Substitutions in a nanobody designed against a RimJ/RimL family acetyltransferase

The target was a protein N-acetyltransferase of the RimJ/RimL family. Its site comprised strands near the N-terminus, a neighbouring helix and adjoining loops. All structures and binding effects described here were predicted by computation, and none was measured.

Target sequence: MSELSPNTTITTKRLRLEPFAPDHATALNAINNEPEVMEFLSSGDPQSLDETRAGIARVQERWARLGYGWWSIFLRKTDTIIGAACVQNVSLIEGAELEIGWRLATAATGKGYATEAGLAAARYAFDVVGVDHVIAVADQRNINSHRVMKRIGMQFRSIERHYDEDCTTYVLHKADLTRS

Starting nanobody sequence: DVQLVESGGGLVQPGGSLRLSCAASGFSVYDYHMGWFRQAPGKEREFIGAIARYTDLLYYAISERGRFTISRDNSKNTLYLQMNSLRPEDTAVYYCAASSGALIRPLLTGKGDYWGQGTLVTVSS

A model of the two together, with the target as the first chain:
Amino acid sequence: MSELSPNTTITTKRLRLEPFAPDHATALNAINNEPEVMEFLSSGDPQSLDETRAGIARVQERWARLGYGWWSIFLRKTDTIIGAACVQNVSLIEGAELEIGWRLATAATGKGYATEAGLAAARYAFDVVGVDHVIAVADQRNINSHRVMKRIGMQFRSIERHYDEDCTTYVLHKADLTRS
Amino acid sequence: DVQLVESGGGLVQPGGSLRLSCAASGFSVYDYHMGWFRQAPGKEREFIGAIARYTDLLYYAISERGRFTISRDNSKNTLYLQMNSLRPEDTAVYYCAASSGALIRPLLTGKGDYWGQGTLVTVSS
Repeated sequence: MSELSPNTTITTKRLRLEPFAPDHATALNAINNEPEVMEFLSSGDPQSLDETRAGIARVQERWARLGYGWWSIFLRKTDTIIGAACVQNVSLIEGAELEIGWRLATAATGKGYATEAGLAAARYAFDVVGVDHVIAVADQRNINSHRVMKRIGMQFRSIERHYDEDCTTYVLHKADLTRS
Repeated sequence: DVQLVESGGGLVQPGGSLRLSCAASGFSVYDYHMGWFRQAPGKEREFIGAIARYTDLLYYAISERGRFTISRDNSKNTLYLQMNSLRPEDTAVYYCAASSGALIRPLLTGKGDYWGQGTLVTVSS
């Protein structure tokens, strides 16, 4: 019995979020290997295209099983991938709280796209998955991510152990979102 | 009494365009999750896309990316489906649906609370 929606895109004012697909690999690989993006990725080493493809396949499996995962962020005006966003269990631990996350190509930063994508991911978690809150976690040094969390409307919760690191953790409750 | 009435179906040539309307009564289209579905003869009803209540956030089936656009006109209490670049495979009865629940997911899986009677679209040369 299917309990999950078909794979769907999310359309926002400027963005289209599409679940990871194999033909996204070249663009995602290029973004993942940008120096500023790599600074806060766990490995810190350049990712081969085959490694990116394997990651996409793992994300596709999670989409099929869970009904949430990673999306590629398309800029609607140019139909180009500018980043990625997610809803996932924090630390990828079954049953853990859902987190939202994002990354952007360096050239796409500073334009409010991360805030727009992160909010869309949060609304997906609330309205499609049905959770009452999400968290976001980042390295304590990642000031830009903290700013995006605040712009989404998240509140600082605590320093918490996630991904085997002490992470700044913010929370957004469904009840905190204002209907316009 | 909640009611949905689709209109705008008809015969169209391949490559053509058509705009369907779904007039709602008994509720505001802003207050409900609303979506479009279609059913070709002998096939299961399939999800096209949906718009969330209170927001302009749109969800589309991957297969319909780029050709179909959903919009909502609150002043006319009407939901629209703009269909472009039509193909014979798009021949189907098109249904509007609404869901009154807090979550949109039931609508995305074909479990809408209210359904229209449908409007036939035929794409043929």

In the starting model, binder L58, Y60 and I62 formed backbone hydrogen bonds with target T11, T9 and N7, and binder R65 formed a salt bridge with target E18. CDR3 lay against the target helix at D127 and V128. Each mutant was made from and compared with the parent, meaning the best design up to that point.

1. L57I replaced a CDR2 leucine that rested against target I10 and R123. Predicted binding after the substitution was reduced, and the parent was kept. The mutant could not be placed reliably on the target, so contacts offered no explanation.

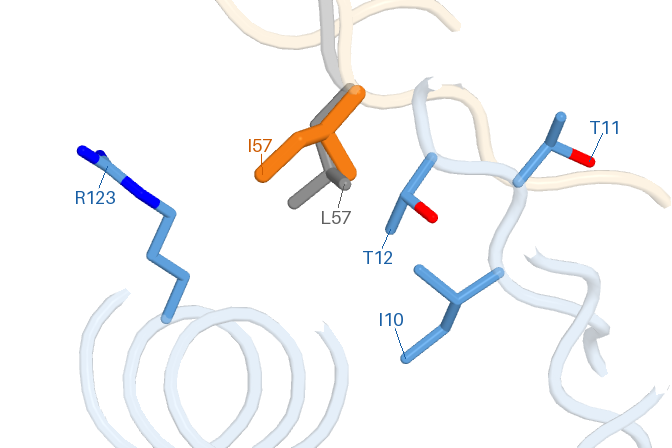
L57I near target I10, T11, T12 and R123, with the old side chain in gray, the new one in orange and target residues in blue. In every panel, a dashed line is a polar contact in that particular model; some don't hold up in repeat predictions, and the text doesn't count them.

2. L103V shortened a CDR3 residue that touched target D127 and G130. This was a predicted loss for binding. Valine still met D127 but not G130, probably because it lacked the reach of leucine.

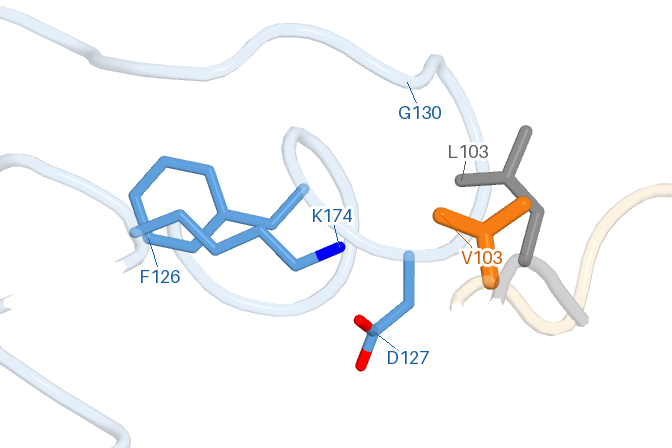
L103V with target F126, D127, G130 and K174.

3. L108Q put a polar amide in place of a CDR3 leucine lying on target V128. Its computed effect was to reduce binding greatly. No dependable binding arrangement emerged, possibly because glutamine substituted poorly in a hydrophobic contact with valine.

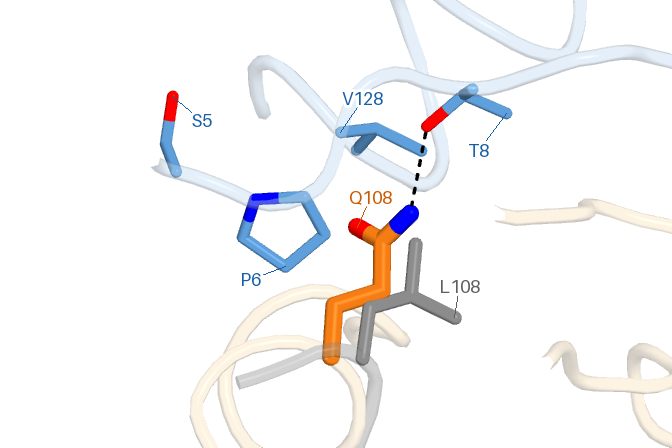
L108Q with target S5, P6, T8 and V128.

4. A102P changed a CDR3 alanine that only grazed target K174. Relative to the parent, it made the predicted interaction stronger and was carried forward. Proline made equally little contact with K174, so the contacts did not explain the gain. Its ring may have restrained the loop in a suitable shape.

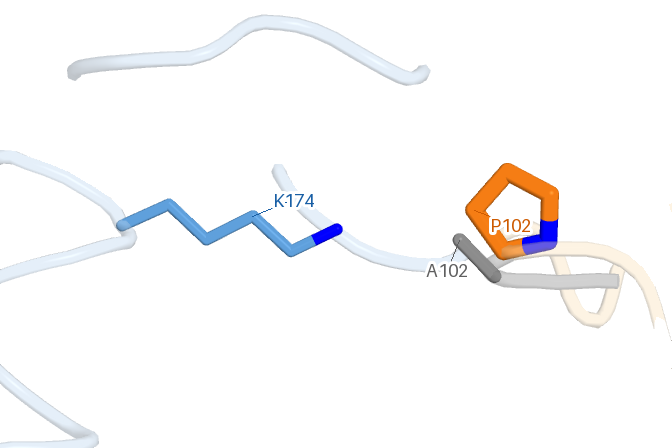
A102P with target K174.

5. L57F placed an aromatic ring where the CDR2 leucine met target I10 and R123. Modelled binding was greatly reduced. Phenylalanine kept R123 but exchanged I10 for A120, which suggested that it leaned toward the helix and no longer bridged helix and strand.

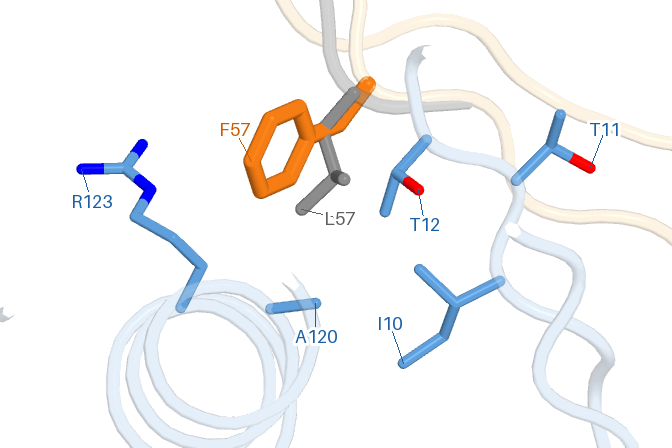
L57F with target I10, T11, T12, A120 and R123.

6. L57I was made again, now in the A102P parent, where the leucine still touched target I10 and R123. The prediction was a loss for binding. Isoleucine retained only R123, and binder I62 stopped packing against target N7. Because the two side chains are equal in size, branching next to the backbone was the likely problem.

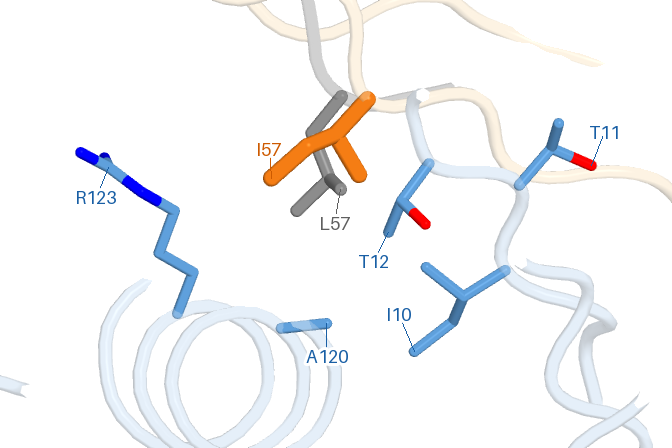
L57I with target I10, T11, T12, A120 and R123.

7. L58A trimmed a CDR2 residue whose backbone was hydrogen-bonded to that of target T11. Its predicted effect was to reduce binding. The bond survived and binder Y59 gained contact with target T8 and Y124, but binder I62 lost its packing on target N7. The leucine may therefore have helped to seat this stretch of the binder.

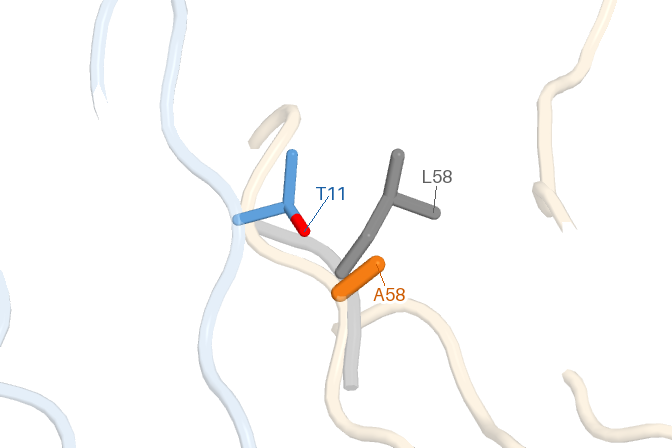
L58A with target T11.

8. A52L enlarged a CDR2 alanine that scarcely reached target D127. The modelled interaction was stronger than the parent's, and this mutant became the new parent. Leucine lay against D127, and binder Y59 gained contact with target Y124. The longer side chain probably filled spare room beside the helix.

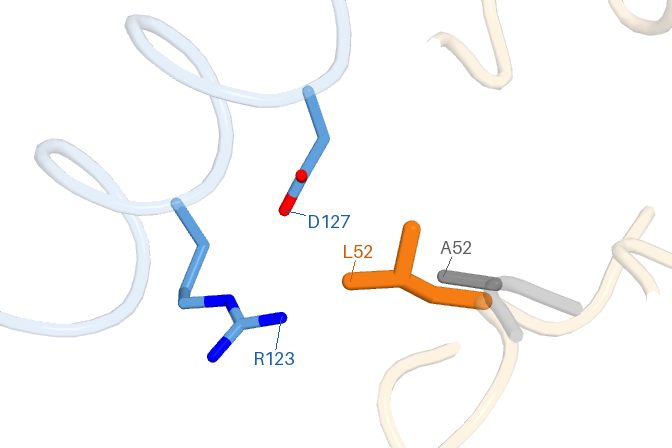
A52L with target R123 and D127.

9. L57W introduced tryptophan at the CDR2 leucine, which in this parent touched target I10, T12 and R123. Predicted binding fell sharply. The mutant had no reliable placement on the target, perhaps because the indole ring was too bulky for the space between strand and helix.

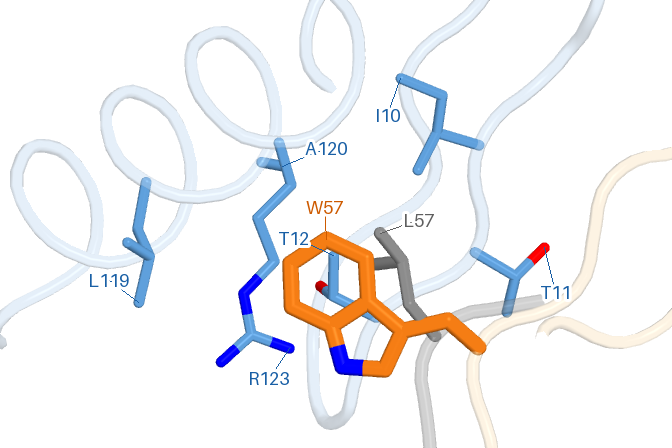
L57W with target I10, T11, T12, L119, A120 and R123.

10. L58W replaced a CDR2 leucine that both rested on target T11 and paired with its backbone. The computed result was a loss for binding. Tryptophan kept both interactions, but binder L57 lost target I10, Y60 lost a hydrogen bond to target T9, and T109 lost target L4. The large ring may have shifted the binder enough to disturb contacts elsewhere.

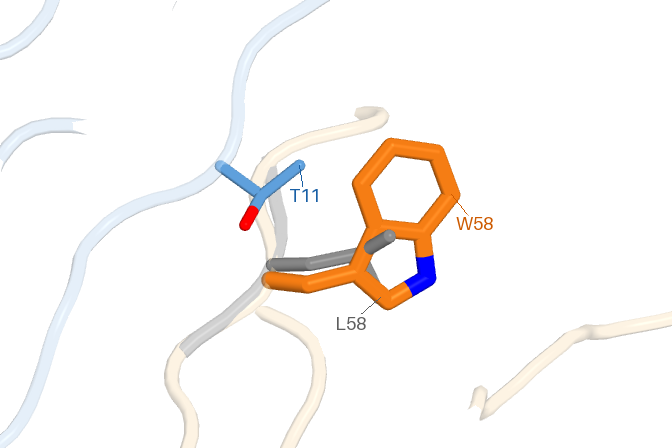
L58W with target T11.

11. L108V shortened the CDR3 leucine that contacted target V128. Its modelled effect was a large reduction in binding, and the complex could not be predicted with confidence. Together with L108Q, this suggested that the position needed both the length and the nonpolar character of leucine.

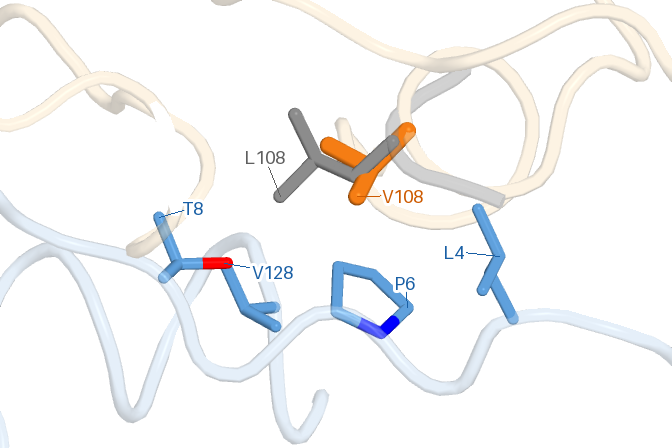
L108V with target L4, P6, T8 and V128.

12. L103I exchanged the CDR3 leucine on target D127 and G130 for its isomer. Relative to the parent, the predicted interaction was weaker. Isoleucine, like valine, kept D127 and missed G130, and binder Y59 lost target Y124. The forked tip of leucine seemed better suited to reaching the glycine than a side chain branched at its base.

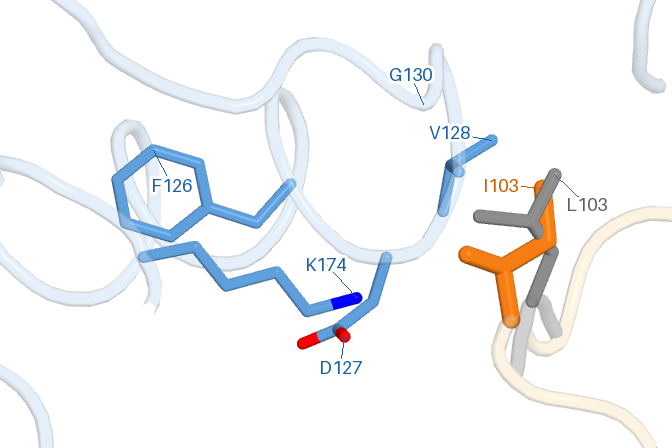
L103I with target F126, D127, V128, G130 and K174.

13. D56K reversed the charge of a CDR2 residue in marginal contact with target T11. Computed binding was greatly reduced, and no trustworthy arrangement was found. So slight a contact did not explain the loss, although aspartate may have supported the conformation of the loop.

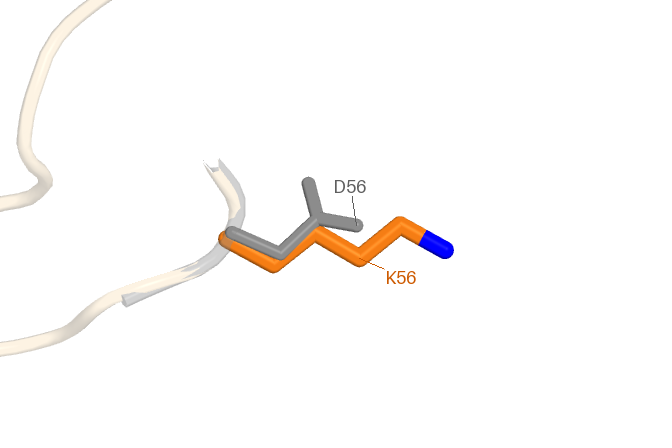
D56K, with no target residue near enough to be drawn.

14. R105E reversed the charge of a CDR3 arginine that lay against target L4 and V128 and hydrogen-bonded to the backbone of V128 and V129. This was a large predicted loss. Glutamate kept the packing but lost the hydrogen bonds and sat near target E3, while binder Y54 gained contact with target R179. Repulsion from E3 and the inability to donate hydrogen bonds to backbone carbonyls were the likely causes.

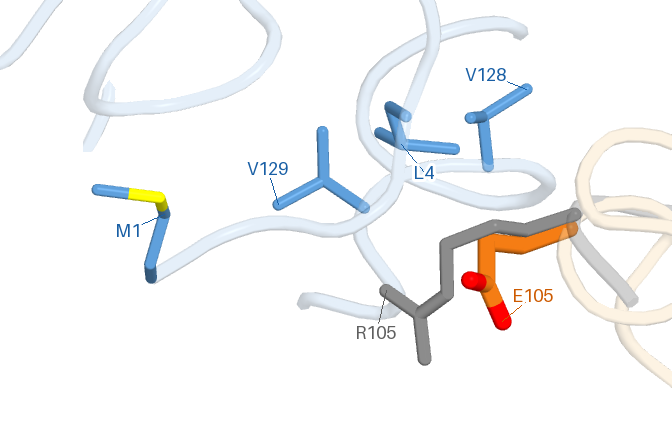
R105E with target M1, L4, V128 and V129.

15. L57S put a small polar residue in place of the CDR2 leucine touching target I10, T12 and R123. The expected effect on binding was a steep reduction. The mutant's position on the target was uncertain, and serine was probably too small and polar to replace the packing of leucine.

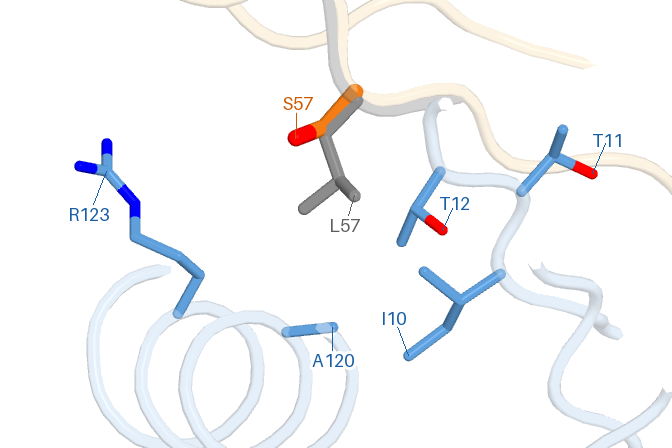
L57S laid onto the parent's pose, with target I10, T11, T12, A120 and R123.

16. P102D placed a negative charge at the CDR3 proline, which lightly brushed target D127 and K174. Relative to the parent, it strengthened the predicted interaction and was retained. Aspartate formed a salt bridge with K174, although binder R105 lost contact with target L4. The charge pair probably outweighed both that loss and any rigidity that proline had supplied.

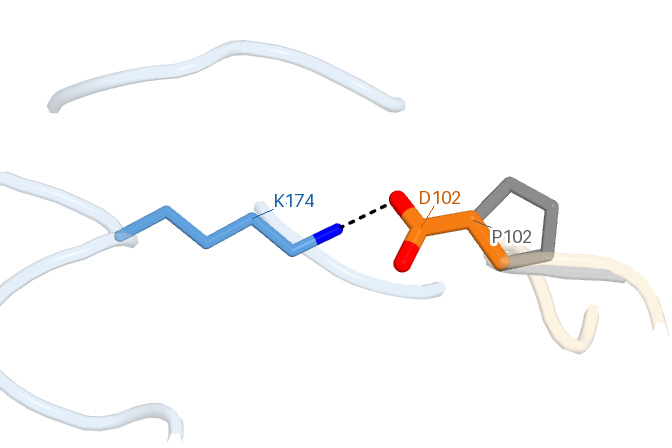
P102D with target K174.

The best design was mutant 16, which differed from the start by A52L and A102D, the latter reached by way of proline. It was predicted to bind far better than the starting nanobody, and its interface was modelled with moderate confidence.

Final nanobody sequence: DVQLVESGGGLVQPGGSLRLSCAASGFSVYDYHMGWFRQAPGKEREFIGAILRYTDLLYYAISERGRFTISRDNSKNTLYLQMNSLRPEDTAVYYCAASSGDLIRPLLTGKGDYWGQGTLVTVSS

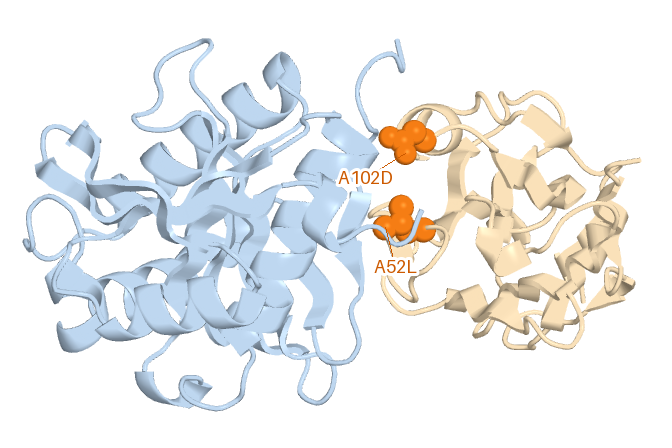
The final complex, with the target in pale blue, the binder in pale orange and the side chains changed by A52L and A102D as orange spheres.

Overall, the predictions favored a binder that paired with the target's N-terminal strand while covering the adjacent helix. Binder positions 58, 60 and 62 supplied the backbone pairing, Y59 lay on target I10, Y124 and V128, R65 paired with target E18, and I104 bonded to the backbone of target D127. Of these, only position 58 was varied, and leucine was preferred to alanine or tryptophan.

Leucine was also favored at binder position 57 between strand and helix, at 52 against target D127, at 103 against target D127 and G130, and at 108 against target V128. The preferred charges complemented the target, with aspartate at binder position 102 facing target K174 and arginine at 105 near the helix end. The predictions argued against β-branched residues at 57, 103 and 108, and more strongly against aromatic residues or serine at 57, glutamine at 108, and charge reversal at 56 or 105. Valine at 108 was also among the largest predicted losses.